Student: What is the target?

Tutor: It is the RNA-binding protein KhpA, or possibly one domain of it, from an unclassified Candidatus Dependentiae bacterium.

Student: The target's sequence is MIKDLVEYTIKKIVEEPEKVSVIETQEGKRIVLEVRVASVDVGKVIGKEGRTIKALRNMVSALSEKDSEFLLDVVEAK

The starting nanobody is QVQLAESGGGLVQAGGSLRLSCAASGRDFIPLALGWFRQAPGKERDFVAGIRVFSGRTYYADSVKGRFTITRDNYKNTLYLQMDSLKPEDTAVYYCKGKYYDLSDKRVFDVWGQGTLVTVSS

The predicted pose of the binder on its target:
């Protein structure tokens, strides 16, 4: 659910939405969301001064349960 | 451009400890992932440990789990590898590797350091 929202949001801001995927991995109490985008789109996910990736973290935090920890990574899709 | 410089290698007895450092220099880049690799004589370069910059998530080769710890100092732009309980099998040239986003070219790229030799004696 949070994974799908992150994926939808990223697809709206990138140049190559067809290359966007979000991979969720459970690591104990942590949930890792790996945001995969085309190389040209990595900067769009980060945003100027990191503003976009911080906003994504805030959105995920606001939607998560109190004791859950979500982590975001940004990687280049192959 | 980014340049990586490793330091901290040397000769140590089995059971001993070393701390490797990797200093990144340059401008107009954002680190994405950083790691350590090693190459023993006559062997291929093998993954040792890695860290994802935004999440802080760490990864270790099975052969070093519990003995090696990767950390990063964001302020100093420096990557570390703490190596404890060293074995002769850990003898290798250790390389720092970084994956970066180039703010000027708007592309992802990889950089390798020059390597630092670690020798573990019996």
């Amino acid at each position: 659910m949070i994974k799908d929202l992150v994926e939808y949001t990223i697809k709206k801001i990138v140049e190559e939405p067809e290359k966007v995927s979000v991979i969720e991995t459970q690591e104990g109490k942590r949930i890792v969301l790996e945001v995969r985008v085309a190389s040209v789109d990595v900067g769009k996910v980060i945003g100027k001064e990191g503003r976009t990736i911080k906003a994504l973290r805030n959105m995920v935090s606001a939607l998560s349960e109190k004791d859950s920890e979500f982590l975001l990574d940004v990687v280049e899709a192959k | 451009q980014v340049q990586l410089a490793e330091s901290g290698g040397g000769l140590v007895q089995a059971g001993g400890s070393l701390r490797l450092s990797c200093a990144a220099s340059g401008r107009d880049f954002i680190p994405l992932a950083l790691g350590w690799f090693r190459q023993a004589p006559g062997k291929e370069r093998d993954f040792v440990a890695g860290i994802r910059v935004f999440s802080g998530r760490t990864y270790y080769a099975d052969s070093v789990k519990g003995r090696f710890t990767i950390t990063r100092d964001n302020y100093k732009n420096t990557l570390y590898l703490q190596m404890d309980s060293l074995k002769p099998e850990d003898t290798a040239v250790y390389y720092c590797k970084g994956k970066y986003y180039d703010l000027s070219d708007k592309r992802v790229f990889d950089v390798w350091g020059q390597g630092t030799l670690v020798t573990v004696s019996s």

Where do they meet?

Tutor: Numbering each chain sequentially, the site spans a helical patch around target V42 and I46 and strands carrying E27, V32, L71 and D73. Every structure and outcome here is computed, not measured.

Student: With K to M at position 106, in CDR3, would the binder lose grip?

Tutor: Yes, its predicted grip loosens. Both side chains only graze target S39 and V40, and binder Y101 gains a hydrogen bond to target G43's backbone. Losing the positive charge may be the cost.

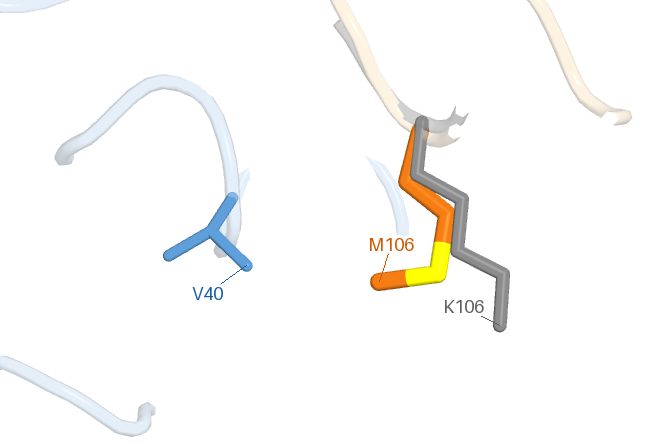
K to M at position 106 near target V40, with the old side chain gray, the new one orange and target residues blue. In every panel, a dashed line is a polar contact in that particular model; the discussion ignores those that don't recur across predictions.

Student: Is K to D at position 106 expected to increase affinity?

Tutor: No, a decrease is expected. Aspartate brushes only target S39. Neutral and negative replacements both fare worse, which suggests a preference for positive charge.

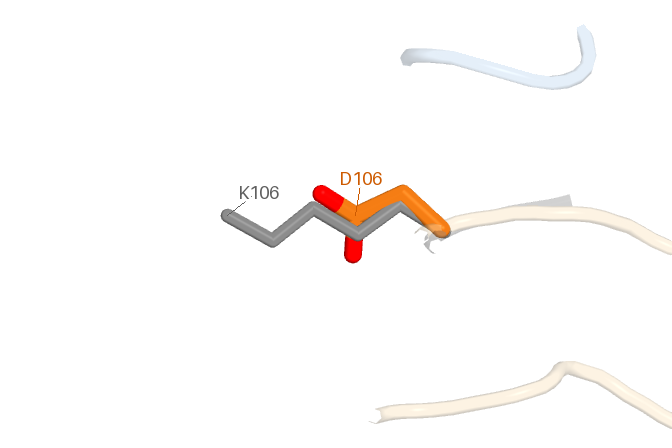
K to D at position 106, with no target residue close enough to draw.

Student: Is S to G at position 55, in CDR2, a gain-of-affinity edit?

Tutor: No, it reduces predicted affinity. Serine rests against target L71 and hydrogen-bonds to D73 through both side chain and backbone. Glycine gives up those contacts, and new bonds from binder R52 to target D73 and V74 apparently cannot compensate.

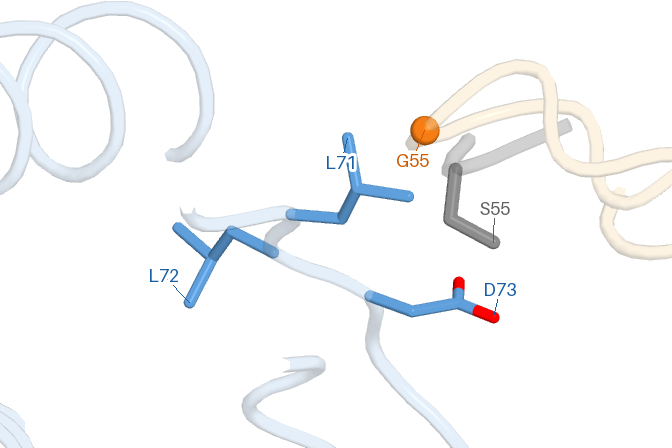
S to G at position 55, with target L71, L72 and D73.

Student: Does K to R at position 106 make a stronger binder than the best design so far?

Tutor: Yes, stronger in the prediction, so it is kept. Where lysine hardly makes contact, arginine forms a salt bridge with target E15, lies against V40 and hydrogen-bonds to its backbone. Its broad, charged tip probably gains enough to outweigh the nearby positive charge of target K44. Binder R57 also gains a salt bridge with target D73.

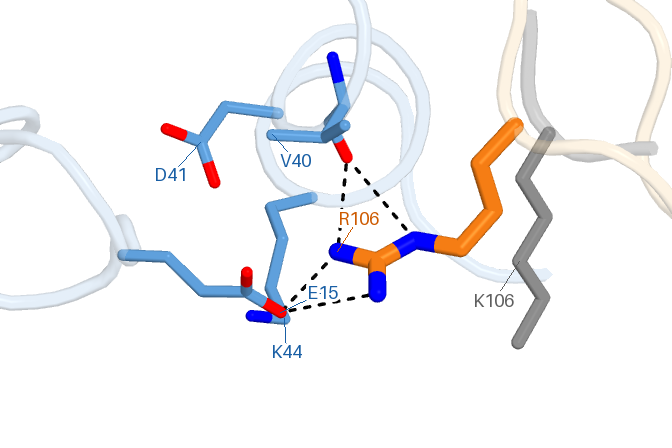
K to R at position 106, with target E15, V40, D41 and K44.

Student: With F to I at position 54, in CDR2, would the complex be more or less stable?

Tutor: More stable, as modelled, and the edit carries forward. Phenylalanine sits against target I46 and I53, while isoleucine contacts I46 and V74. Both make a backbone hydrogen bond to target R57. The smaller, branched side chain may fit this hydrophobic patch better.

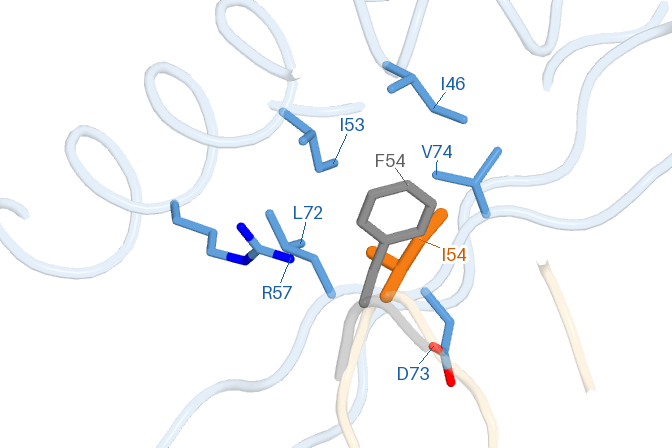
F to I at position 54, with target I46, I53, R57 and V74 among the residues shown.

Student: Would R to G at position 107, in CDR3, cost the binder grip?

Tutor: Yes, its computed grip loosens. Arginine only skims target S39 and glycine makes no lasting contact, so the contacts explain little. Glycine might leave the loop too flexible.

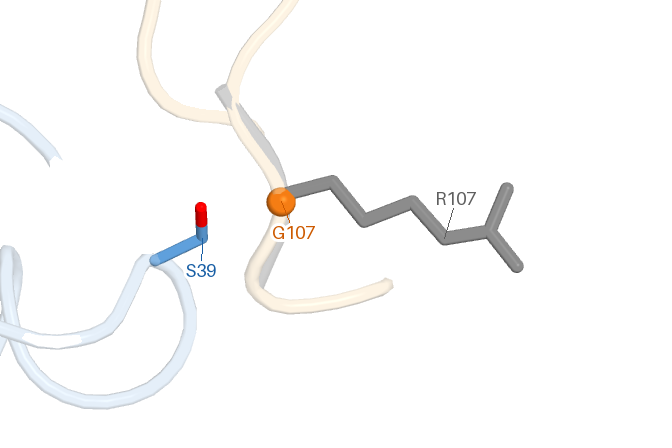
R to G at position 107, with target S39.

Student: Should we expect higher affinity from L to W at position 32, in CDR1?

Tutor: No, a large decrease is expected. Leucine nestles against target V42, whereas with tryptophan the binder cannot be placed reliably on the target. The double ring is plausibly too bulky.

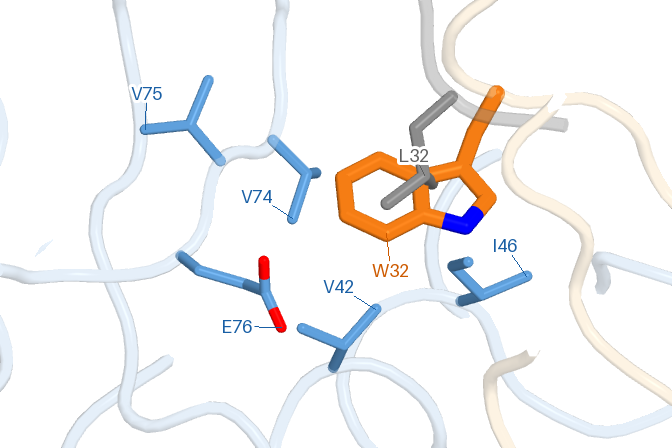
L to W at position 32, with target V42, I46 and V74 to E76.

Student: Does S to Y at position 55 bring a gain in affinity?

Tutor: No, predicted affinity falls sharply. Tyrosine hydrogen-bonds to target E27 and contacts V32, L71 and D73, but serine's hydrogen bonds to D73 disappear. Binder R52, I54 and R57 each lose packing too, so the ring may push the loop out of place.

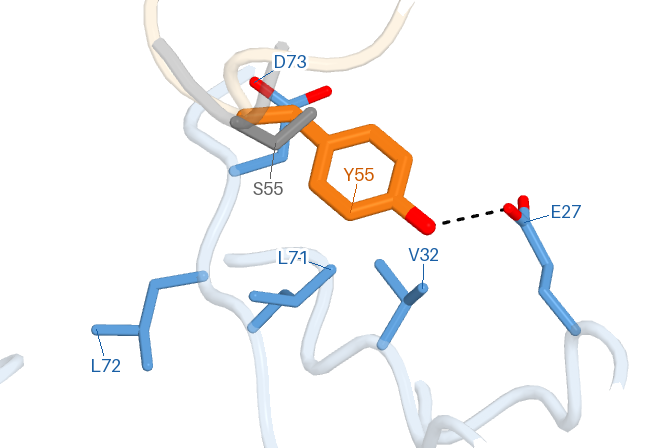
S to Y at position 55, with target E27, V32 and L71 to D73.

Student: Does V to H at position 108, in CDR3, bind more strongly than the best design so far?

Tutor: No, it is predicted to be weaker. Valine lies against target S39 and E76. Histidine adds a hydrogen bond to E76 but leaves S39, and binder R57 loses its salt bridge with target D73, among other shifts. A polar ring may fit less well than an aliphatic side chain.

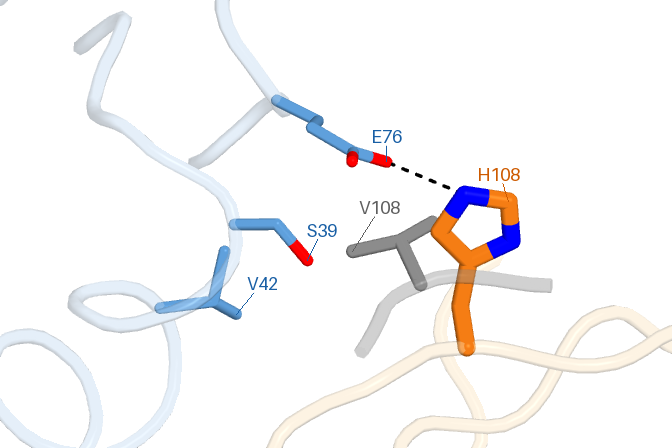
V to H at position 108, with target S39, V42 and E76.

Student: How would R to A at position 52, in CDR2, affect the complex's stability?

Tutor: It is modelled as far less stable. In the best design so far, arginine lies against target D73 and forms a salt bridge with it. Alanine is uncharged and scarcely reaches, suggesting that this pair anchors the interface.

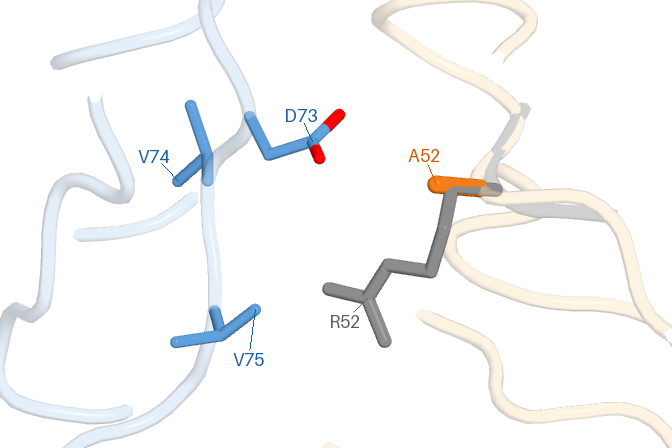
R to A at position 52, with target D73, V74 and V75.

Student: Would V to L at position 108 loosen the grip?

Tutor: No, the predicted grip stays about the same, and valine remains. Leucine keeps the packing on target S39 and E76. Elsewhere, binder Y101 gains hydrogen bonds to the target backbone while binder L32 loses target V42, changes that may offset each other.

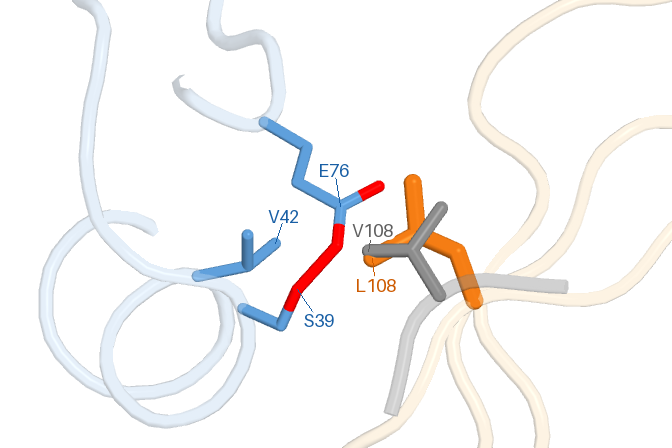
V to L at position 108, with target S39, V42 and E76.

Student: Are S to L at position 55 and L to T at position 103, together, expected to increase affinity?

Tutor: Yes, an increase is expected, and both are kept. Leucine 55 trades serine's hydrogen bonds to target D73 for packing on V32, L71 and D73, although binder R57 loses its salt bridge with D73 and approaches the like-charged target R30. Position 103, in CDR3, has no consistent contact before or after. Leucine may cover the hydrophobic strand surface without tyrosine's bulk, but neither edit is tested alone, so neither can take the credit.

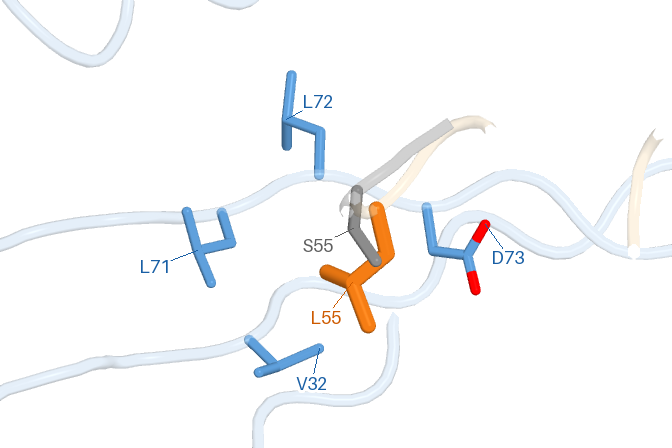
S to L at position 55, with target V32 and L71 to D73.

Student: Is S to N at position 104, in CDR3, a gain-of-affinity edit?

Tutor: No, predicted affinity is essentially unchanged, so serine stays. Neither small polar residue holds a contact with the target.

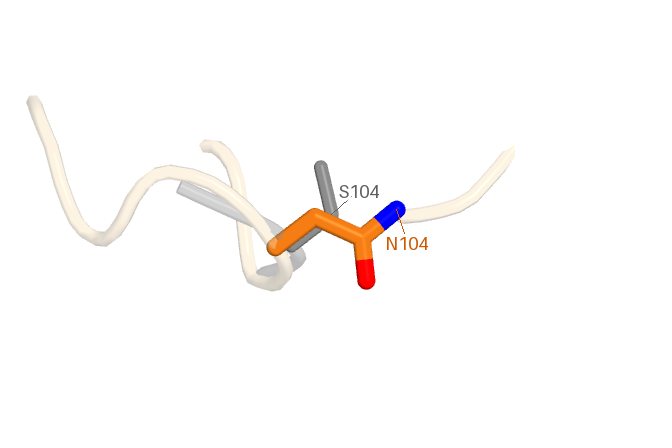
S to N at position 104, with no target residue near enough to show.

Student: Do P to V at position 31, in CDR1, and F to Y at position 109, in CDR3, together make a stronger binder?

Tutor: No, it is predicted to be about equivalent, and neither is kept. Neither position engages the target steadily, before or after. Binder R57 gains packing against target R30, without evident benefit.

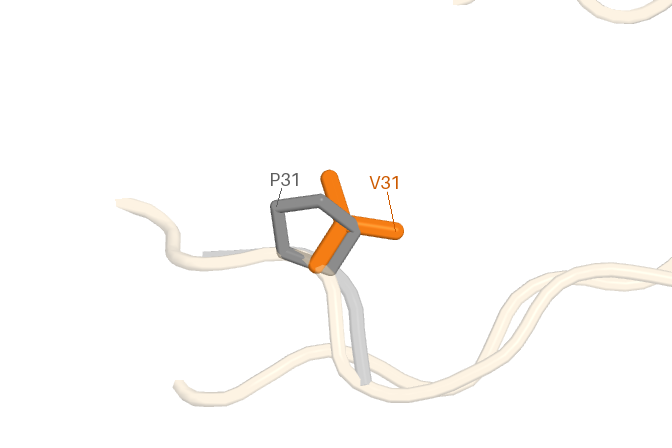
P to V at position 31, with no target residue close enough to draw.

Student: With only F to Y at position 109, is the complex more or less stable?

Tutor: About equally stable, as computed, so phenylalanine remains. Even with the added hydroxyl, the ring finds no lasting partner on the target.

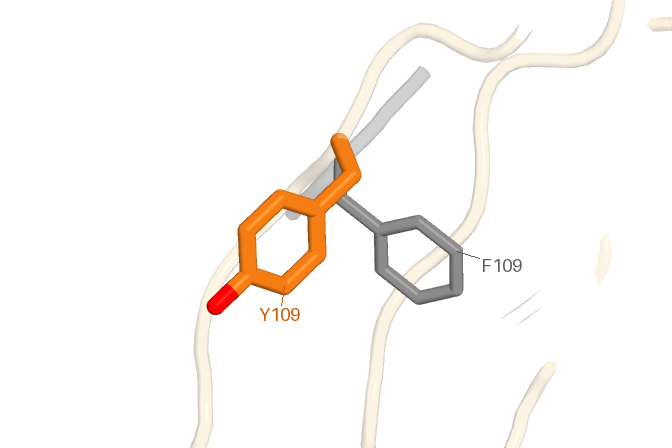
F to Y at position 109, with no target residue near enough to show.

Student: Would I to Y at position 30, in CDR1, make the binder lose grip?

Tutor: Yes, its predicted grip loosens, so isoleucine stays. Both residues rest on target I46, and the contacts do not explain the difference.

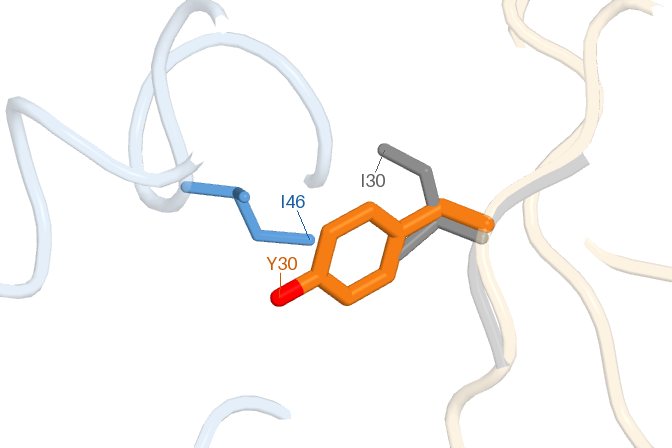
I to Y at position 30, with target I46.

Student: Which design is best overall?

Tutor: The one with F to I at position 54, S to L at position 55, L to T at position 103 and K to R at position 106. Its modelled interface is confident, and it is predicted to bind far better than the start.

Its sequence is QVQLAESGGGLVQAGGSLRLSCAASGRDFIPLALGWFRQAPGKERDFVAGIRVILGRTYYADSVKGRFTITRDNYKNTLYLQMDSLKPEDTAVYYCKGKYYDTSDRRVFDVWGQGTLVTVSS

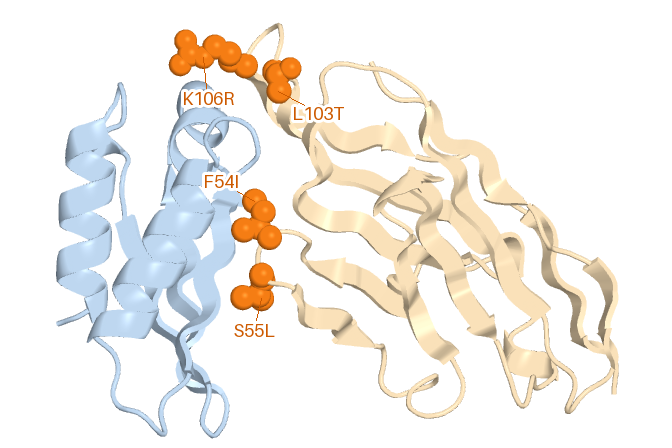
The whole final complex, with the target pale blue, the binder pale orange and side chains that differ from the start as orange spheres.

Student: What does this target want from a binder?

Tutor: The predictions favor arginines at binder positions 52 and 106, pairing with target D73 and E15, while binder R57 pairs with target E27. They favor medium-sized aliphatic side chains for packing: I30 and I54 on target I46, L32 on V42, and valine or leucine at 108 on S39 and E76. Leucine at 55, tested only alongside T103, covers target V32 and L71, and binder Y101 rests on target V42 and G43.

They disfavor aromatic rings at 30, 32, 54, 55 and 108, glycine at 55 or 107, and loss of the positive charge at 52 or 106. Conservative edits at 104 and 109, which lack steady target contacts, make little predicted difference.